# Designing a minibinder against a DUF4177 domain-containing protein

The target was a DUF4177 domain-containing protein from Bacillota.

Target sequence: MKQYKAVAGPKNFSVAKGDSQAAFDTFAEIINREATEGWEYHSMENISVTENPGCTQKPFTINYYMLIFVRDI

Starting binder sequence: SEDEEERREVRELAREVERDAREIIRRNPSSAEFVLHMANLFESQARSQERNLADEDEPGRRAARRNVRTLRTLAGHFRKAYDSA

All structures and binding effects described here were computed, and none was measured.

## Round 1: F34L

Phe34, in the binder's second helix, rested against target Phe24, Phe27, Ile31, Tyr41 and Met44. The predicted consequence of F34L was weaker binding, and the starting design remained the incumbent. The variant could not be placed reliably on the target. Leucine is hydrophobic too, but it probably lacked the size and flat ring needed to fill this aromatic patch.

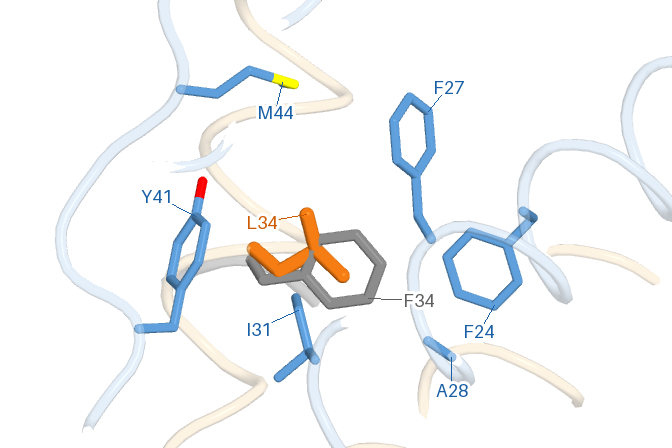
F34L among target Phe24, Phe27, Ile31, Tyr41 and Met44, with the old side chain in gray, the new one in orange and target residues in blue. Here and below, any dashes link polar atoms that lie close in one sampled model; the text follows the consensus of the predictions, so the two can differ.

## Round 2: Q49E and L74F

Gln49 in binder helix 2 grazed target Ala16, and Leu74 in helix 3 grazed target Ser20. Carrying Q49E and L74F, the binder outperformed the incumbent in predicted binding, and both replacements were kept.

Glu49 made no lasting contact, while Phe74 settled against target Ser20 and binder Val17 gained contacts with target Gln21 and Phe24. The larger ring may have filled a gap, although neither replacement was tested alone.

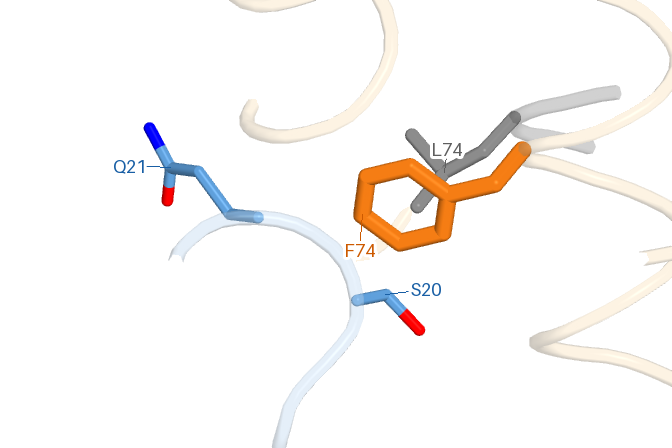
L74F beside target Ser20 and Gln21.

## Round 3: E16V and S30I

Glu16 in binder helix 1 brushed target Gln21, and Ser30 in helix 2 hydrogen-bonded to the backbone of target Tyr41. The E16V/S30I variant was predicted to lose much of its affinity and was dropped. No dependable binding pose emerged. Isoleucine is bulkier than serine and has no hydroxyl to offer the backbone, but valine, which suits helices less than glutamate, could also have contributed.

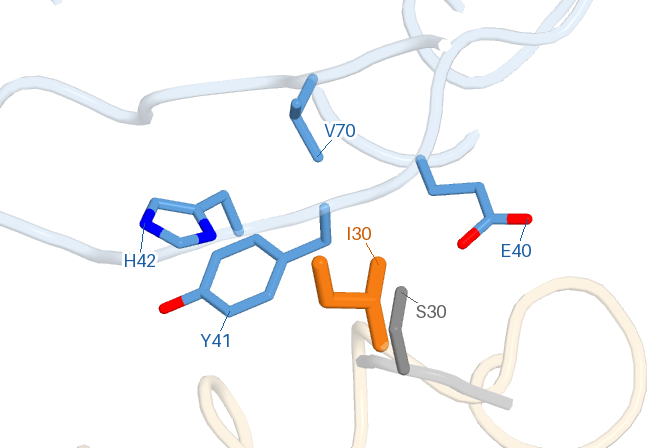
S30I, overlaid on the earlier design's pose, near target Glu40, Tyr41 and His42.

## Round 4: V17L and Q45W

Val17 in binder helix 1 lay against target Gln21 and Phe24, and Gln45 in helix 2 against target Val15. By the predictions, V17L with Q45W probably impaired binding severely, so the incumbent stayed. The variant's position on the target was uncertain. Both replacements added bulk at existing contacts, and either might have crowded the interface.

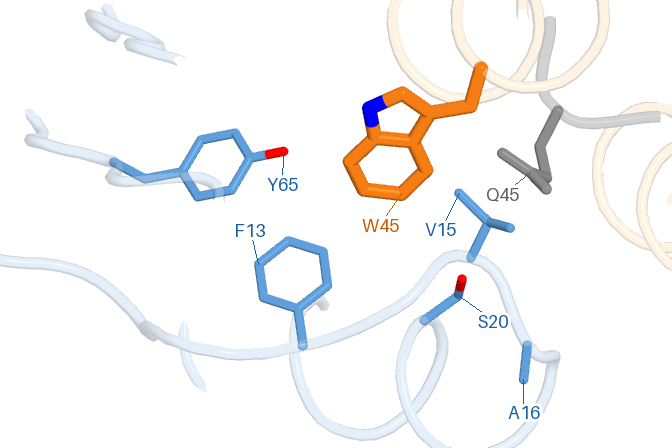
Q45W near target Phe13, Val15, Ala16, Ser20 and Tyr65.

## Round 5: H37I

His37 in binder helix 2 leaned on target Met44. As a result of H37I, a great deal of predicted affinity was lost, and histidine was retained. The complex could not be modelled with confidence. A methionine neighbor might seem to invite a hydrophobic partner, but isoleucine's branched shape or its lack of polar atoms apparently suited the site poorly.

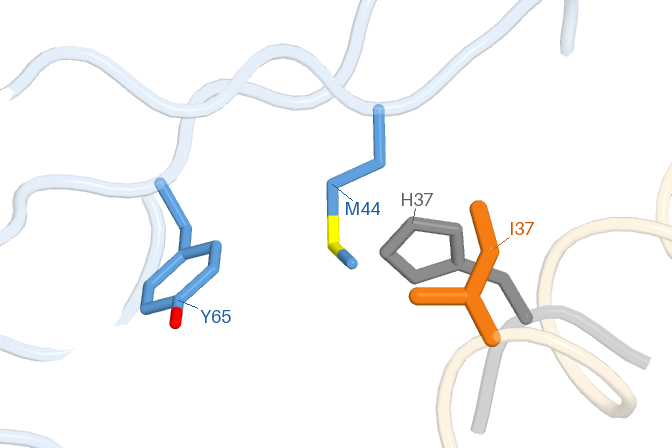
H37I beside target Met44 and Tyr65.

## Round 6: N67L

Binder Asn67, in helix 3, had hydrogen-bonded to the backbone of target Gly18 at the start, but in the incumbent it only skimmed target Lys17. The computed consequence of N67L was weakened binding, and it was not adopted.

Leu67 made just a glancing contact with target Ala16. Elsewhere, binder Gln45 met target Ala16 and binder Phe74 met target Gln21. These added contacts did not explain the decline, though leaving a hydrophobic side chain largely unburied may have played a part.

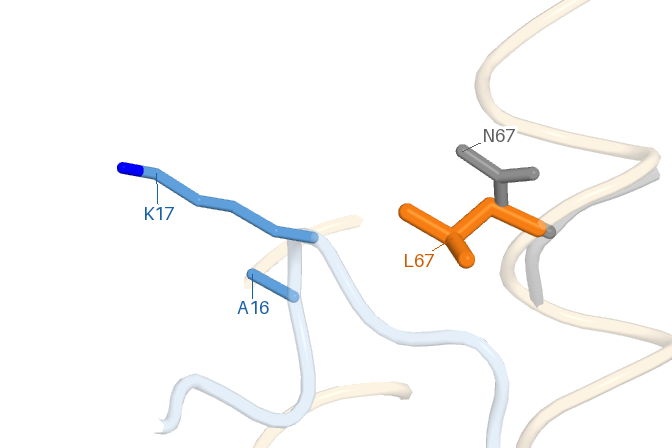
N67L near target Ala16 and Lys17.

## Round 7: M38E

Met38 in binder helix 2 sat against the ring of target Phe24. The binder carrying M38E fell far short of the incumbent in predicted binding and was set aside. It had no well-defined pose. The likely reason was the cost of taking a carboxylate out of water and pressing it against a nonpolar surface.

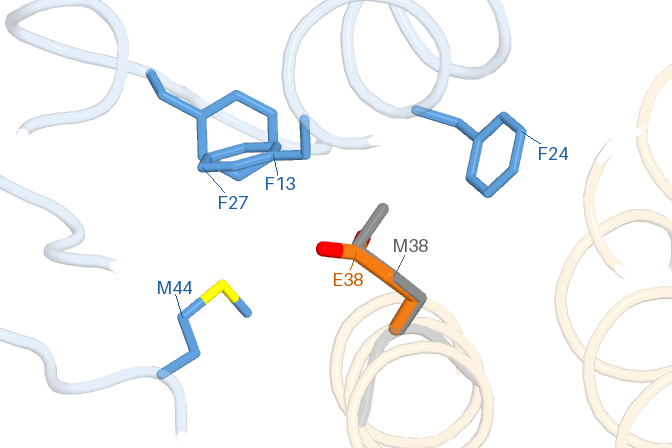
M38E, overlaid on the earlier design's pose, among target Phe13, Phe24, Phe27 and Met44.

## Round 8: F42K and F78Y

Phe42 in binder helix 2 covered target Val15 and Ser20, while Phe78 in helix 3 touched target Phe24. The F42K/F78Y variant was expected to bind far more weakly, and both phenylalanines stayed. No reliable complex was obtained. Trading a ring for a charged lysine was the more drastic change, but the tyrosine hydroxyl might also have been hard to bury.

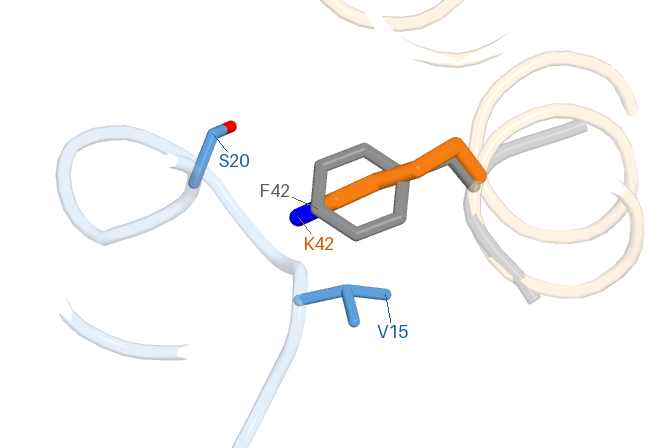
F42K, overlaid on the earlier design's pose, beside target Val15 and Ser20.

## Round 9: H37F and L41V

One turn apart on binder helix 2, His37 contacted target Met44 and Leu41 contacted target Tyr65. H37F with L41V probably did severe harm to binding, according to the computation, and neither was kept. The variant's placement was unresolved. Like the earlier isoleucine, phenylalanine made position 37 nonpolar, while the shorter valine may have failed to reach the target's tyrosine.

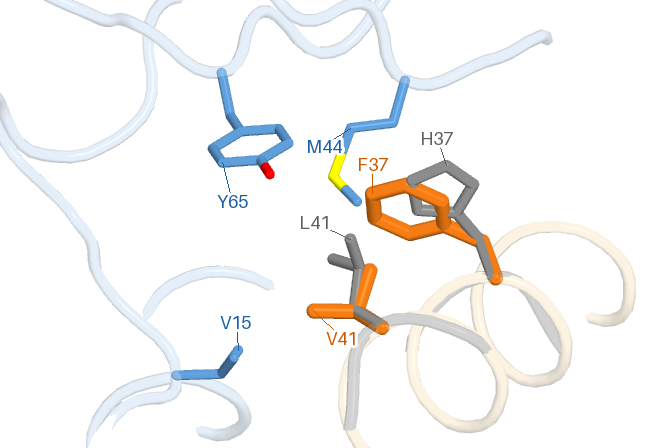
H37F and L41V, overlaid on the earlier design's pose, near target Val15, Met44 and Tyr65.

## Round 10: F74K

Binder Phe74, introduced in round 2, rested on target Ser20. As a result of F74K, predicted affinity fell sharply, and the incumbent was unchanged. The lysine variant found no convincing pose. Since leucine and phenylalanine had both been accommodated, this position seemed to need hydrophobic bulk despite its polar neighbor, perhaps partly to support the binder's own fold.

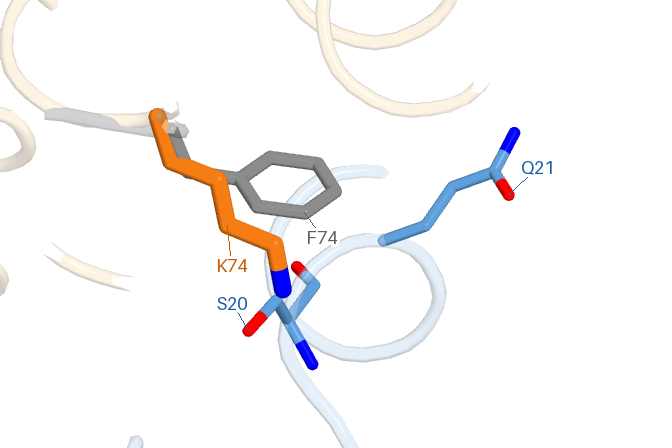
F74K, overlaid on the earlier design's pose, beside target Ser20 and Gln21.

## Round 11: D20H and L41V

Asp20 in binder helix 1 touched target Phe24 and lay near the like-charged target Asp25, while binder Leu41 met target Tyr65. The modelled consequence of D20H with L41V was greatly weakened binding, and the pair was discarded.

No trustworthy pose was found. Histidine should have eased the charge repulsion, but any benefit was hidden. L41V was shared with round 9, which made it a suspect without clearing D20H.

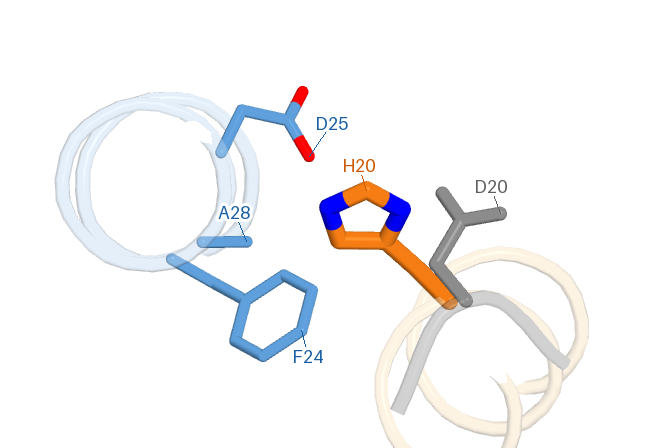
D20H, overlaid on the earlier design's pose, near target Phe24, Asp25 and Ala28.

## Round 12: E6F and L13M

In binder helix 1, Glu6 had no persistent contact with the target, and Leu13 only brushed target Gln21. With E6F and L13M, the binder surpassed the incumbent in predicted binding and took its place. Phe6 still made no regular contact, and Met13 touched target Gln21 just as lightly. The contacts did not account for the gain, and it could not be assigned to either replacement.

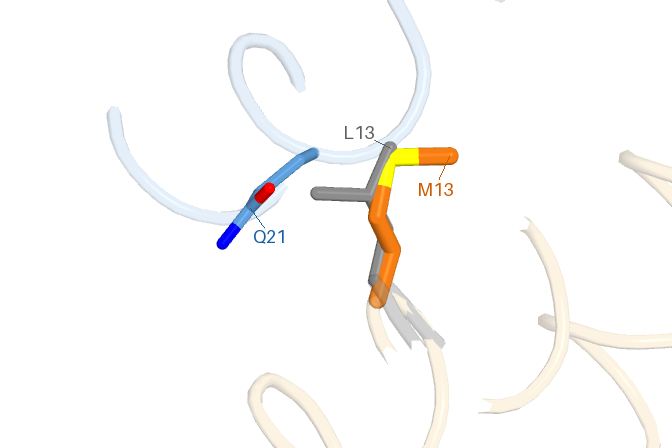
L13M beside target Gln21.

## Round 13: H37D

Binder His37 still lay against target Met44. The H37D variant was predicted to gain affinity and became the incumbent.

Asp37 exchanged that contact for a hydrogen bond to target Tyr41. Binder Asn28, in the loop after helix 1, gained hydrogen bonds to the backbone of target Ala35 and Trp39. Binder Ser30 came to rest on target Glu40, while binder Ala21 left target Phe24. Set beside the isoleucine and phenylalanine variants, this suggested that position 37 favored a polar group, with the short aspartate perhaps letting the nearby loop seat better.

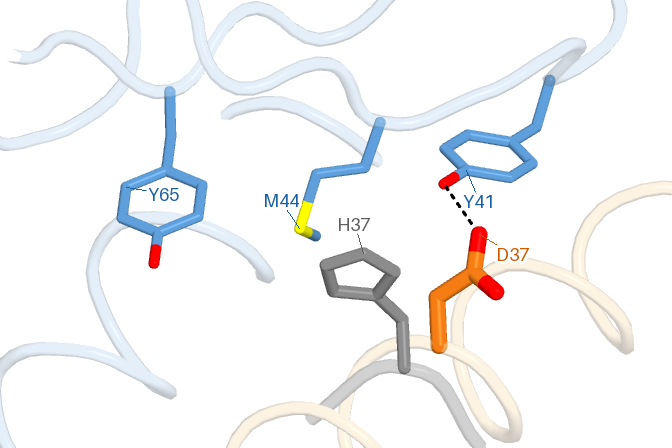
H37D near target Tyr41, Met44 and Tyr65.

## Round 14: Q45M and F78W

Binder Gln45 touched target Val15, and binder Phe78 touched target Phe24. Q45M with F78W probably made little difference to predicted binding, so the incumbent was retained.

Met45 reached target Phe13, Val15 and Tyr65, and Trp78 stayed on target Phe24. Binder Asn28 and Ser31 picked up packing against target Ala35 and Ile31, respectively. However, binder Phe34 lost target Phe24 and Met44, and binder Arg27 swapped its hydrogen bond to target Asn32 for simple packing. The gains and losses may have cancelled.

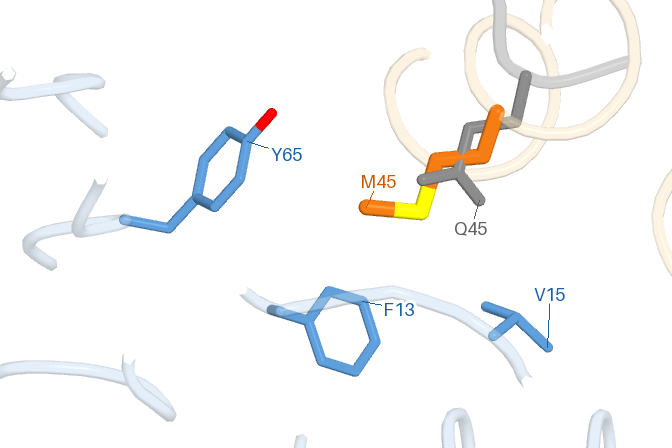
Q45M among target Phe13, Val15 and Tyr65.

## Round 15: L41F and F42H

In binder helix 2, Leu41 contacted target Tyr65 and Phe42 contacted target Ser20. As a result of L41F and F42H, much of the computed affinity was lost, and neither was carried forward.

Locally the fit looked richer: Phe41 touched target Phe13, Val15 and Tyr65, and His42 touched target Val15 and hydrogen-bonded to target Ser20. Binder Ala21 and Ile24 also met target Phe24. But binder Asn28 gave up its bonds to the backbone of target Ala35 and Trp39, and displaced binder Arg27 as the partner of target Asn32. The replacements may have shifted the binder at the loop's expense.

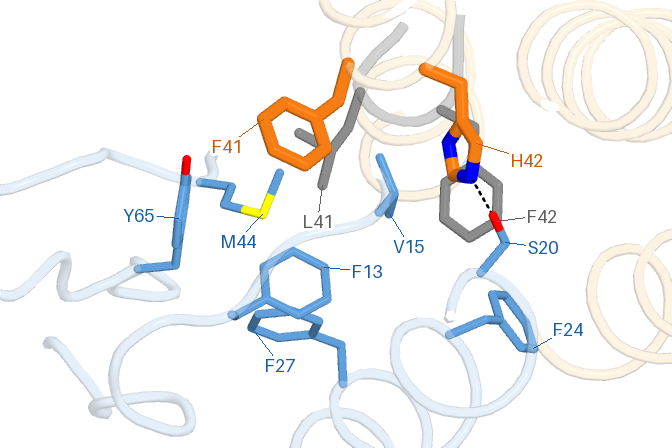
L41F and F42H near target Phe13, Val15, Ser20 and Tyr65.

## Round 16: V17M and F34T

Binder Val17 met target Gln21 and Phe24, and binder Phe34 filled the patch formed by target Phe24, Phe27, Ile31, Tyr41 and Met44. The predicted consequence of V17M with F34T was much weaker binding, and the incumbent stood. The variant could not be positioned with any certainty. Given round 1, the small, polar threonine was the likelier cause, though methionine may have added to the loss.

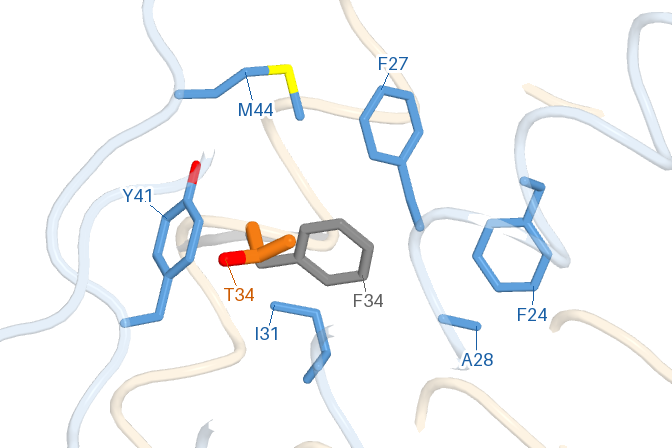
F34T, overlaid on the earlier design's pose, among target Phe24, Phe27, Ile31, Tyr41 and Met44.

## Round 17: V17I and L71F

Binder Val17 again lay against target Gln21 and Phe24, while Leu71 in helix 3 rested on target Val15. The binder carrying V17I and L71F trailed the incumbent badly in predicted binding and was not kept.

Ile17 only grazed valine's former partners, while Phe71 touched target Val15 and Ala16. Binder Ile24 gained target Phe24, and binder Asp37 gained target Met44. However, the hydrogen bonds from binder Arg27 to target Asn32 and from binder Asn28 to the backbone of target Trp39 disappeared, as did binder Phe74's contact with target Gln21. The added bulk may have nudged the helices out of place.

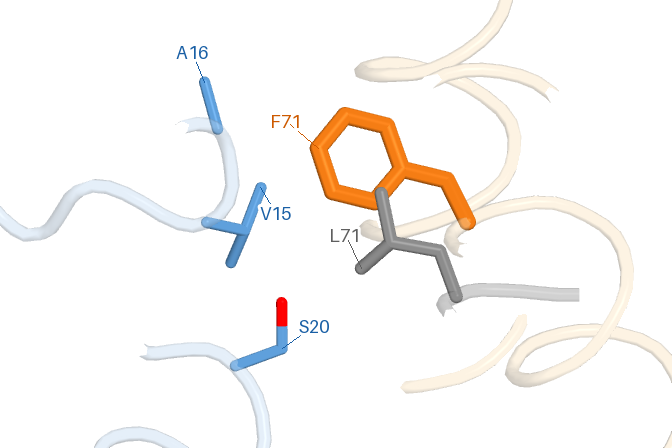
L71F near target Val15, Ala16 and Ser20.

## The final design

The best design was the incumbent from round 13, carrying E6F, L13M, H37D, Q49E and L74F. It was predicted to bind far better than the starting design, and its interface was modelled with confidence.

Final binder sequence: SEDEEFRREVREMAREVERDAREIIRRNPSSAEFVLDMANLFESQARSEERNLADEDEPGRRAARRNVRTLRTFAGHFRKAYDSA

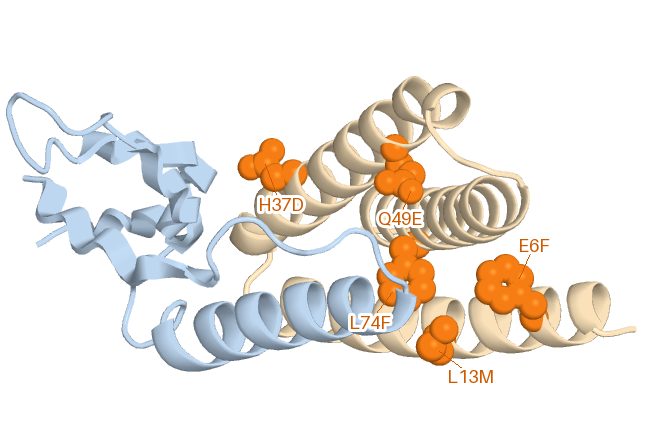
The final complex, with the target in pale blue, the binder in pale orange and side chains that differ from the start as orange spheres.

## What the target wanted from a binder

The predictions favored a hydrophobic center built around target Phe24 and Phe27. On the binder, this meant a large aromatic ring at position 34 and a nonpolar side chain such as methionine at 38, backed by Val17 and Phe78. Beside this center, they favored hydrophobic bulk at binder position 74, facing target Ser20 and Gln21. Binder Leu41 on target Tyr65, Phe42 on target Ser20 and Leu71 on target Val15 also seemed worth keeping, though they were only changed in pairs.

At the edge, the predictions favored polar partners: binder Asp37 for target Tyr41, binder Arg27 for target Asn32, and binder Asn28 for the backbone of target Ala35 and Trp39.

They argued against shrinking binder Phe34, putting a charge at 38 or 74, and making 37 or 67 hydrophobic. Every variant with a larger side chain at 17 also fared badly, although each carried a second replacement. Extra local contacts brought no predicted benefit when the central ring's packing or the hydrogen bonds around the binder's loop were lost along the way.